Mutating a minibinder against a phage ABA sandwich domain protein

The target was a phage ABA sandwich domain-containing protein from Bacillaceae, or possibly one domain of it: MDYREVLARRVMGWRLQSAGKWFDSQEKRIIQGFDPSKNPEQADMLVQQLETFGFRYRQSGTYTVCFENEFHKICESGSSREEAITNAAYALAENEPVPSEWF

The starting design was a 91-residue minibinder: NKLKEIPYNYSEEHQKEYRERIMKKLGLDPNSRRDYALAQYMVAIILLNDIEYVAKELKKEYKKIKSKKKRKRIEKILEVIEEIIEILKKQ

The predicted pose of the binder on its target:
């Protein structure tokens, strides 16, 4: 599955309507073309959404981005701020083992 | 693929509802910073990952764990995950 589709579904919570066209039920809008690694506004949408999940955004050095909370930290790099954000958000949205802290 | 077709509403209001359900089900203290952060993290993982995948992984852990206390906790987590799935299906 394309990383853009993973981010739209899992991070943003959008529903696919057709190829490249997403429905945002929260804002009741259509997003045509989601490519956050190349679009600063769309990268910022990922940051804002992850902040609502309790992840704190941090930038370290040249285009290294981290998202962290009390239990988890993901850091990724890219050739731009947008790409680093996209890479870090994608790493958070990949399937992971359930944290042992839950039980 | 059925859960991928469910519209998700990730607003702070909906996240608060899921967090409160988790805290009530698990007996977490809303005045405890650690308990609140744990519930918030559970909501994050449930929403960021395929929720059906999270449930499957919890069932795998349930089969491995012998502690009666930990098994009961996993049962409660699975119960609240089903409640959240039902909410997601109806939104």
């Amino acid at each position: 599955m394309d990383y853009r589709e993973v981010l739209a579904r899992r991070v943003m919570g959008w529903r696919l309507q057709s190829a490249g066209k997403w429905f945002d039920s929260q804002e009741k809008r259509i997003i045509q073309g989601f490519d956050p690694s190349k679009n600063p506004e769309q990268a910022d949408m990922l940051v804002q959404q992850l902040e609502t999940f309790g992840f704190r955004y941090r930038q370290s050095g040249t285009y290294t981005v981290c998202f962290e909370n009390e239990f988890h930290k993901i850091c990724e790099s890219g050739s731009s701020r947008e790409e680093a954000i996209t890479n870090a958000a994608y790493a958070l949205a990949e399937n992971e083992p359930v944290p042992s802290e839950w039980f | 693929n059925k859960l991928k077709e469910i519209p998700y509403n990730y607003s702070e209001e909906h996240q608060k509802e899921y967090r409160e359900r988790i805290m009530k089900k698990l007996g977490l203290d809303p005045n405890s910073r650690r308990d609140y952060a744990l519930a918030q993290y559970m909501v994050a993982i449930i929403l960021l990952n395929d929720i059906e995948y999270v449930a499957k992984e919890l069932k795998k852990e349930y089969k491995k764990i012998k502690s009666k206390k930990k098994r009961k906790r996993i049962e409660k987590i699975l119960e609240v995950i089903e409640e959240i799935i039902e909410i997601l299906k109806k939104q």

The binder's second helix lay across target Phe53, Phe55 and Phe71, its third and fourth helices gathered around target Trp102 and Phe103, and its N-terminal loop ran beside target Arg10 to Gly13. All structures and binding changes described here were predicted by computation, not observed in experiments. Each variant added mutations to the working design, the best binder up to that point.

Lys4→Tyr + Glu5→Ile was predicted to destabilize the complex greatly. Both original loop residues only grazed target Arg15, with the lysine also near target Arg9. The variant could not be placed reliably, and such faint contacts did not explain the loss.

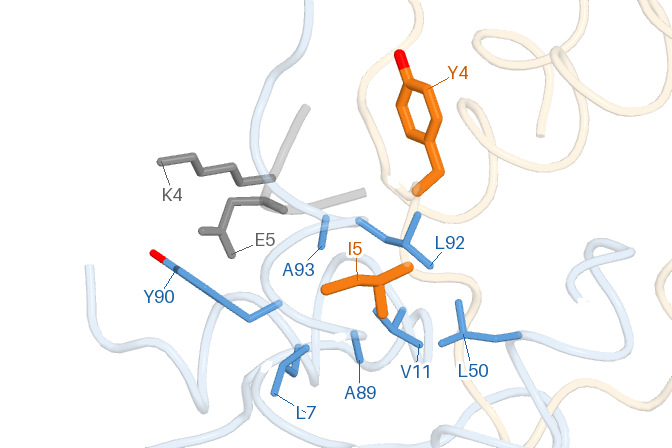
Lys4→Tyr + Glu5→Ile overlaid on the working design's pose, with old side chains gray, new ones orange and target residues, including Val11, Leu50 and Leu92, blue. Each close-up shows one of several predicted models, with close polar atoms joined by dashes; the text counts only contacts that most of the models share.

With Gln40→Met + Glu57→Lys, predicted affinity fell. The glutamine, in the second helix, had rested against target Phe53 and Gly54, which methionine only skimmed. Binder position 57 stayed marginal, so looser packing at 40 may have contributed.

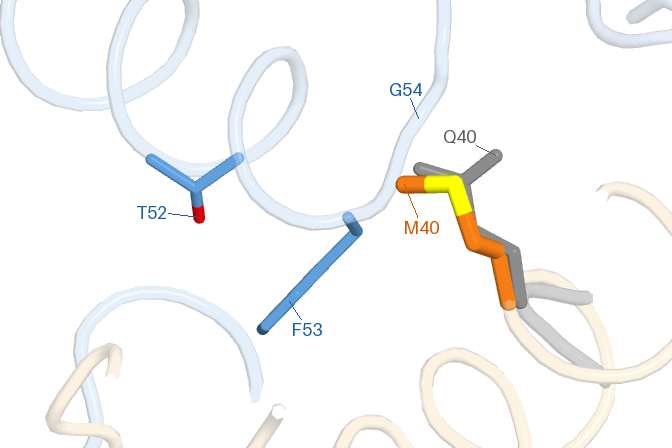
Gln40→Met beside target Thr52, Phe53 and Gly54.

Pro7→Asp + Asn49→Pro + Glu61→Val was expected to hurt badly, and its binding geometry was uncertain. Binder Asn49 had hydrogen-bonded to the backbone of target Asn95 and Glu96, while binder Glu61 lay against target Phe103. Proline may have distorted the loop after the second helix, though its effect was not isolated.

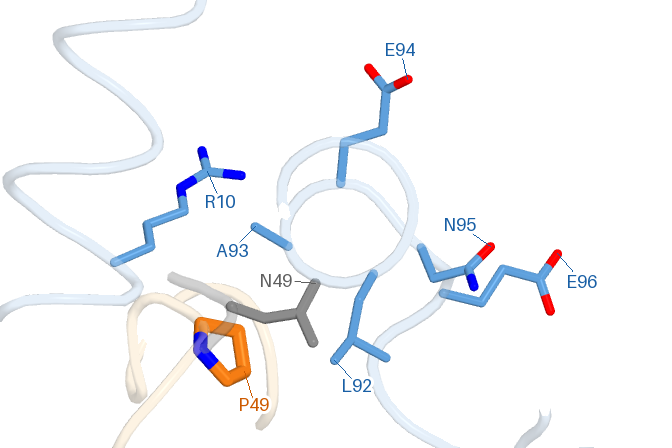
Asn49→Pro with target Arg10 and Leu92 to Glu96.

The modelled interface deteriorated sharply with Glu5→Asp + Leu48→Ala. Binder Leu48, ending the second helix, had nestled among target Val11, Leu50, Phe53 and Phe55. No dependable arrangement emerged, but alanine would probably leave this hydrophobic pocket underfilled.

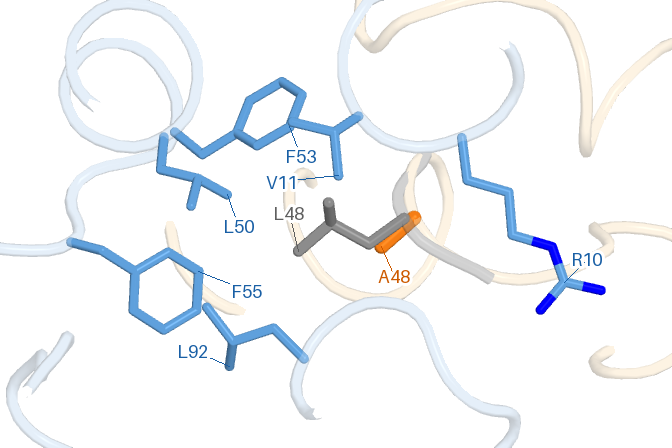
Leu48→Ala overlaid on the working design's pose, among target Val11, Leu50, Phe53 and Phe55.

Met42→Phe + Ala44→Ile + Tyr53→Gln was expected to be a much weaker binder. The methionine had touched target Trp102, the alanine target Phe53 and Phe55, and the tyrosine target Asn95. Larger side chains may have crowded the second helix against those rings, although no trustworthy model was available to show it.

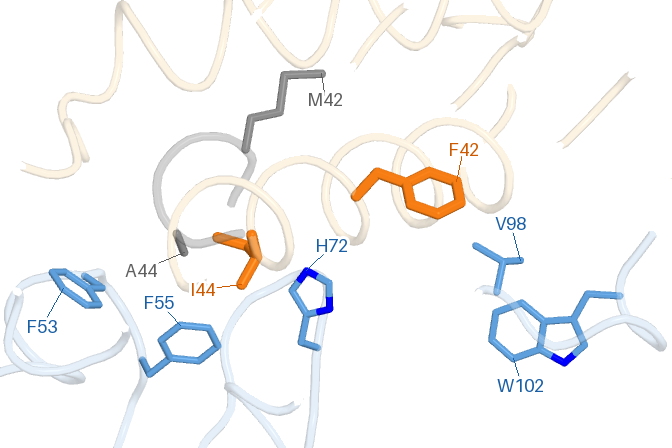
Met42→Phe and Ala44→Ile near target Phe53, Phe55 and Trp102.

Predicted affinity fell for Tyr41→Gln + Tyr53→Leu + Ile74→Leu. In the second helix, glutamine gave up tyrosine's packing against target Phe55, Asn69 and Pro99 but hydrogen-bonded to target His72, Glu101 and Trp102. Binder position 53 lost target Asn95, position 74 kept target Phe103, and binder Leu48 slipped off target Leu50. The new bonds apparently did not offset the combined losses.

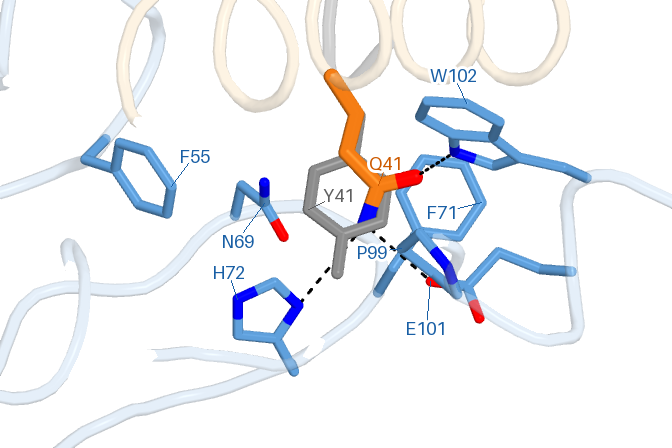
Tyr41→Gln with target Phe71, His72, Glu101 and Trp102.

Glu5→Arg + Leu48→Gly was predicted to destabilize the complex severely, leaving the binder's placement in doubt. Glycine offers the pocket no side chain and also favors helices poorly. This echoed the alanine result, although binder position 5 changed both times.

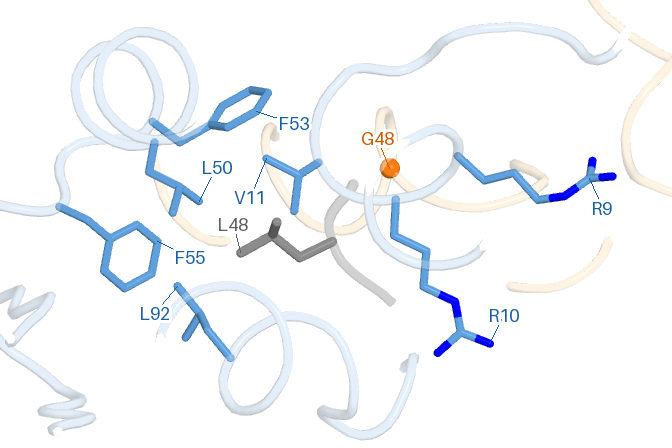
Leu48→Gly among target Val11, Leu50, Phe53 and Phe55.

Lys4→Glu + Ile45→Trp was expected to hurt. Tryptophan kept isoleucine's contact with target Trp102 and also reached target Glu96 and Pro99. However, binder Leu48 lost target Leu50, and the glutamate found no lasting partner. The bulky ring may have nudged the second helix out of its seat.

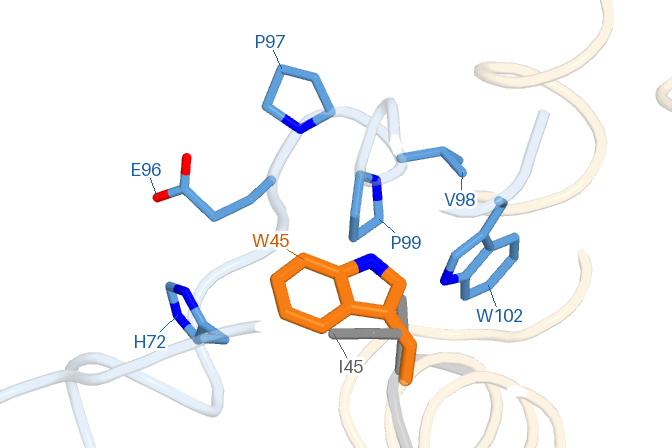
Ile45→Trp beside target Glu96, Pro99 and Trp102.

With Leu38→Tyr + Leu58→Lys + Lys70→Glu, predicted affinity fell steeply and the binding mode was unresolved. Binder Leu38 had met target Phe71, and binder Lys70 target Phe103. Binder Leu58, in the third helix, had sat against target Val98, Trp102 and Phe103, where burying a charge would plausibly be costly.

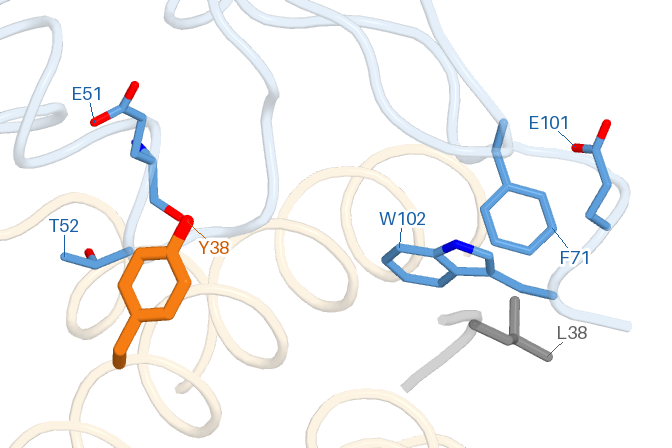
Leu38→Tyr overlaid on the working design's pose, near target Phe71 and Trp102.

The modelled interface deteriorated with Pro7→Glu + Tyr53→Gln + Arg73→Tyr. The fourth-helix arginine had hydrogen-bonded to the backbone of target Trp102 and leaned on target Phe103, whereas tyrosine simply lay against that tryptophan. The glutamine also let go of target Asn95. These losses seemingly outweighed the glutamate's new contact with target Ser25.

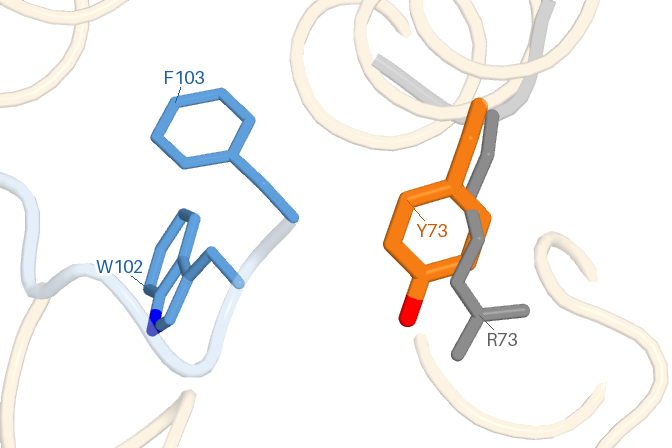
Arg73→Tyr with target Trp102 and Phe103.

Tyr10→Asn + Glu12→Leu + Tyr53→Asn left predicted affinity about the same and was not kept. At binder loop position 10, asparagine traded some ring packing for added hydrogen bonds to target Val11 and Gln49, perhaps an even exchange. The leucine reached target Thr52, and binder position 53 stayed against target Asn95.

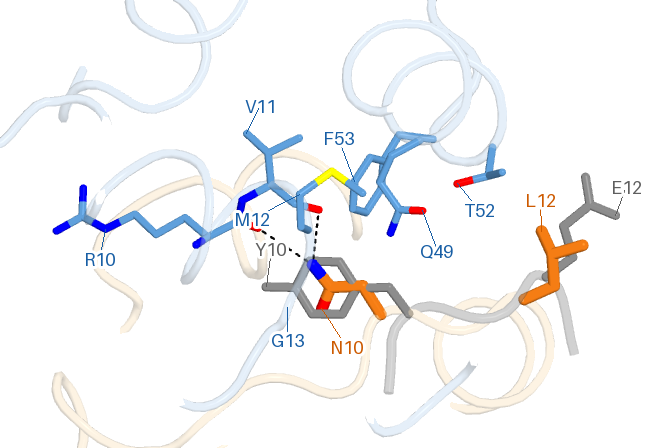
Tyr10→Asn and Glu12→Leu near target Arg10, Val11, Gln49 and Thr52.

Predicted affinity rose with Tyr41→Asp + Asn49→Val, which became the working design. Aspartate kept contact with target Phe71 and hydrogen-bonded to target Asn69, His72 and Trp102. All can donate hydrogen bonds, so a short carboxylate may suit them better than tyrosine or the longer glutamine. Valine surrendered asparagine's bonds to the target backbone, while binder Leu48 gained target Leu92. The contacts pointed to aspartate, but neither mutation was tested alone.

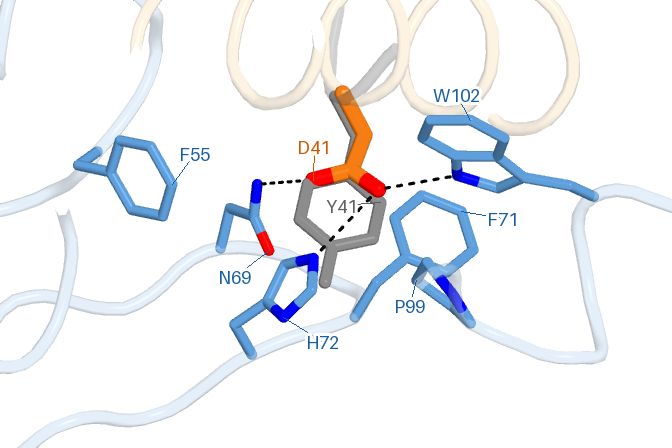
Tyr41→Asp among target Asn69, Phe71, His72 and Trp102.

On this background, Tyr10→Asn + Ile45→Val + Val49→His was expected neither to help nor to hurt, and was set aside. Asparagine repeated its earlier trade. Histidine lay along target Ala93 to Glu96 and bonded to the backbone of target Glu94, while the smaller valine at 45 lost target His72, possibly cancelling the gain.

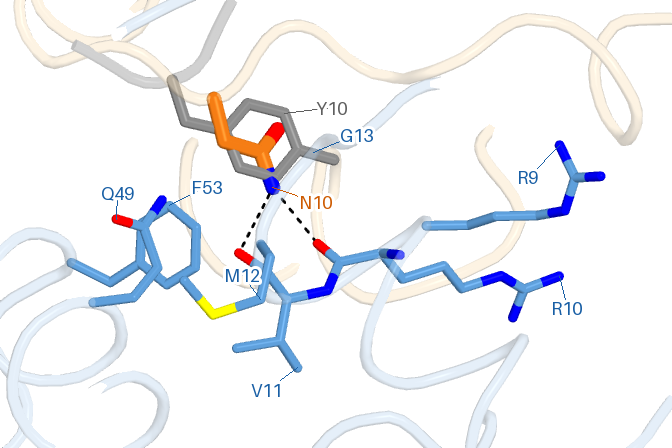
Tyr10→Asn with target Arg10, Val11, Gly13 and Gln49.

The modelled interface held steady with Ser11→Glu + Ala37→Lys, so the working design stood. The new residues touched target Gln26 and Glu70, respectively, just as the old ones had. Placing lysine beside an acidic target residue brought no evident benefit in this pairing.

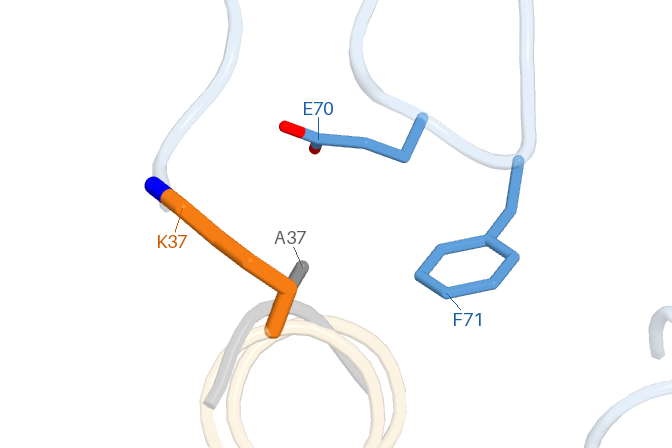
Ala37→Lys beside target Glu70 and Phe71.

Met42→Leu + Val49→Thr was expected to bind about equally well and was not carried forward. Leucine took over methionine's contact with target Trp102, suggesting that a similarly sized hydrophobic group sufficed. Threonine touched target Ala93 and formed a backbone hydrogen bond with target Arg10, without a clear net gain.

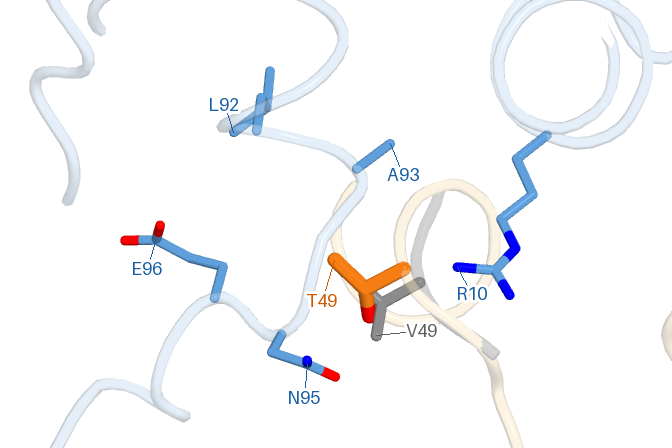
Val49→Thr near target Arg10 and Ala93.

Tyr8→Thr + Leu47→Tyr + Leu48→Met was predicted to destabilize the complex. Methionine exchanged target Val11 for target Phe55, and the new tyrosine stayed on target Phe53. Around the threonine, the binder's loop lost packing with target Arg15 and Gln26. Either a poorer pocket fit or a looser loop could have been responsible.

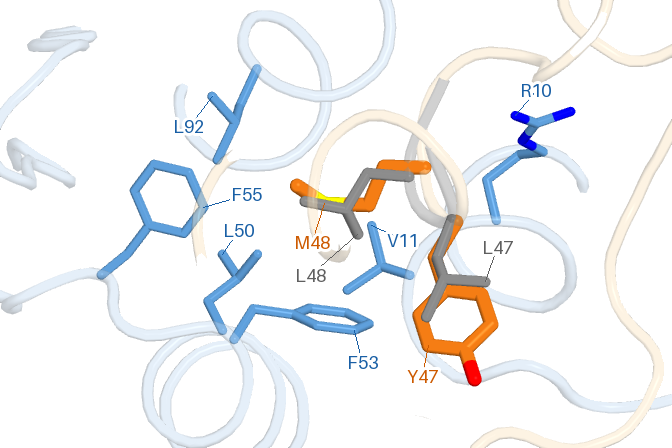
Leu47→Tyr and Leu48→Met among target Val11, Phe53, Phe55 and Leu92.

The modelled interface improved with Tyr10→Asn + Asp50→Pro + Tyr53→Lys, and this became the working design. Proline settled against target Arg10, which aspartate had only brushed. Lysine hydrogen-bonded to the backbone of target Glu94, where the tyrosine had by then lost steady contact, and nearby binder Glu57 and Leu58 engaged target Val98 and Trp102. Asparagine made the same bonds as in the earlier neutral variants, hinting that the gain came from the other mutations or the combination.

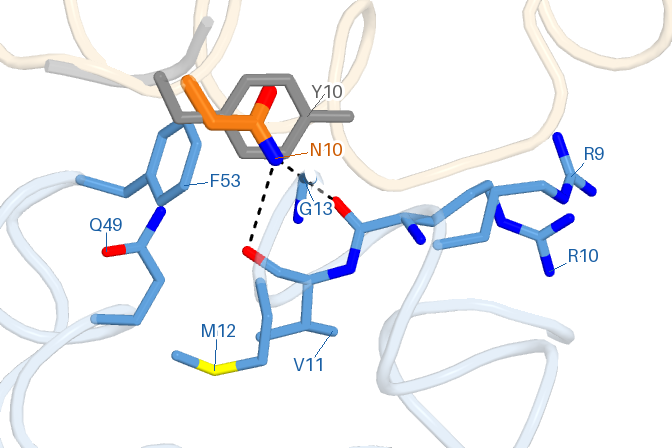
Tyr10→Asn beside target Arg10, Val11, Gln49 and Phe53.

That variant was the best overall, carrying Tyr10→Asn + Tyr41→Asp + Asn49→Val + Asp50→Pro + Tyr53→Lys, and was expected to be a far stronger binder than the starting design: NKLKEIPYNNSEEHQKEYRERIMKKLGLDPNSRRDYALAQDMVAIILLVPIEKVAKELKKEYKKIKSKKKRKRIEKILEVIEEIIEILKKQ

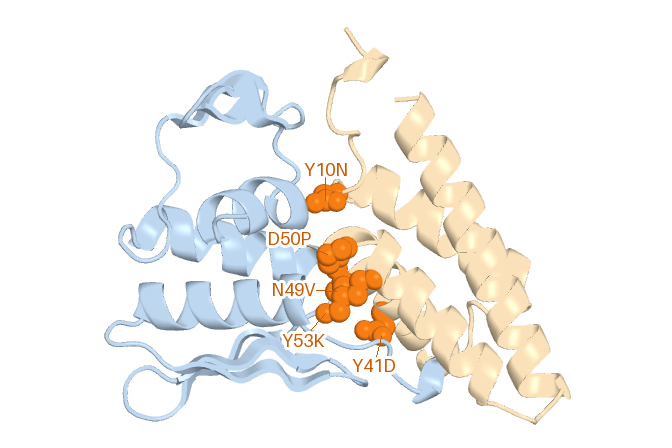
The final complex, with the target pale blue, the binder pale orange and side chains that differ from the start as orange spheres.

Overall, the predictions favored a binder whose second helix fitted the target's hydrophobic surface closely: leucine at 48 in the pocket by target Val11 and Leu50, a small residue at 44, glutamine at 40 against target Phe53, and medium hydrophobic residues at 42 and 45 against target Trp102. Within that surface, they favored a short hydrogen-bond acceptor, aspartate, at 41. Binder Leu58 and Arg73 held the target's aromatic tail, while proline at 50 and lysine at 53 engaged the rim. Binder position 10 accepted tyrosine or asparagine, and 49 accepted valine, histidine or threonine. The changes to avoid, each judged only alongside other mutations, were shrinking 48, adding bulk at 42, 44 or 45, placing proline at 49 or a charge at 58, and replacing the arginine at 73. Every variant altering binder position 4 or 5 was also predicted to be weaker, for reasons their contacts did not reveal.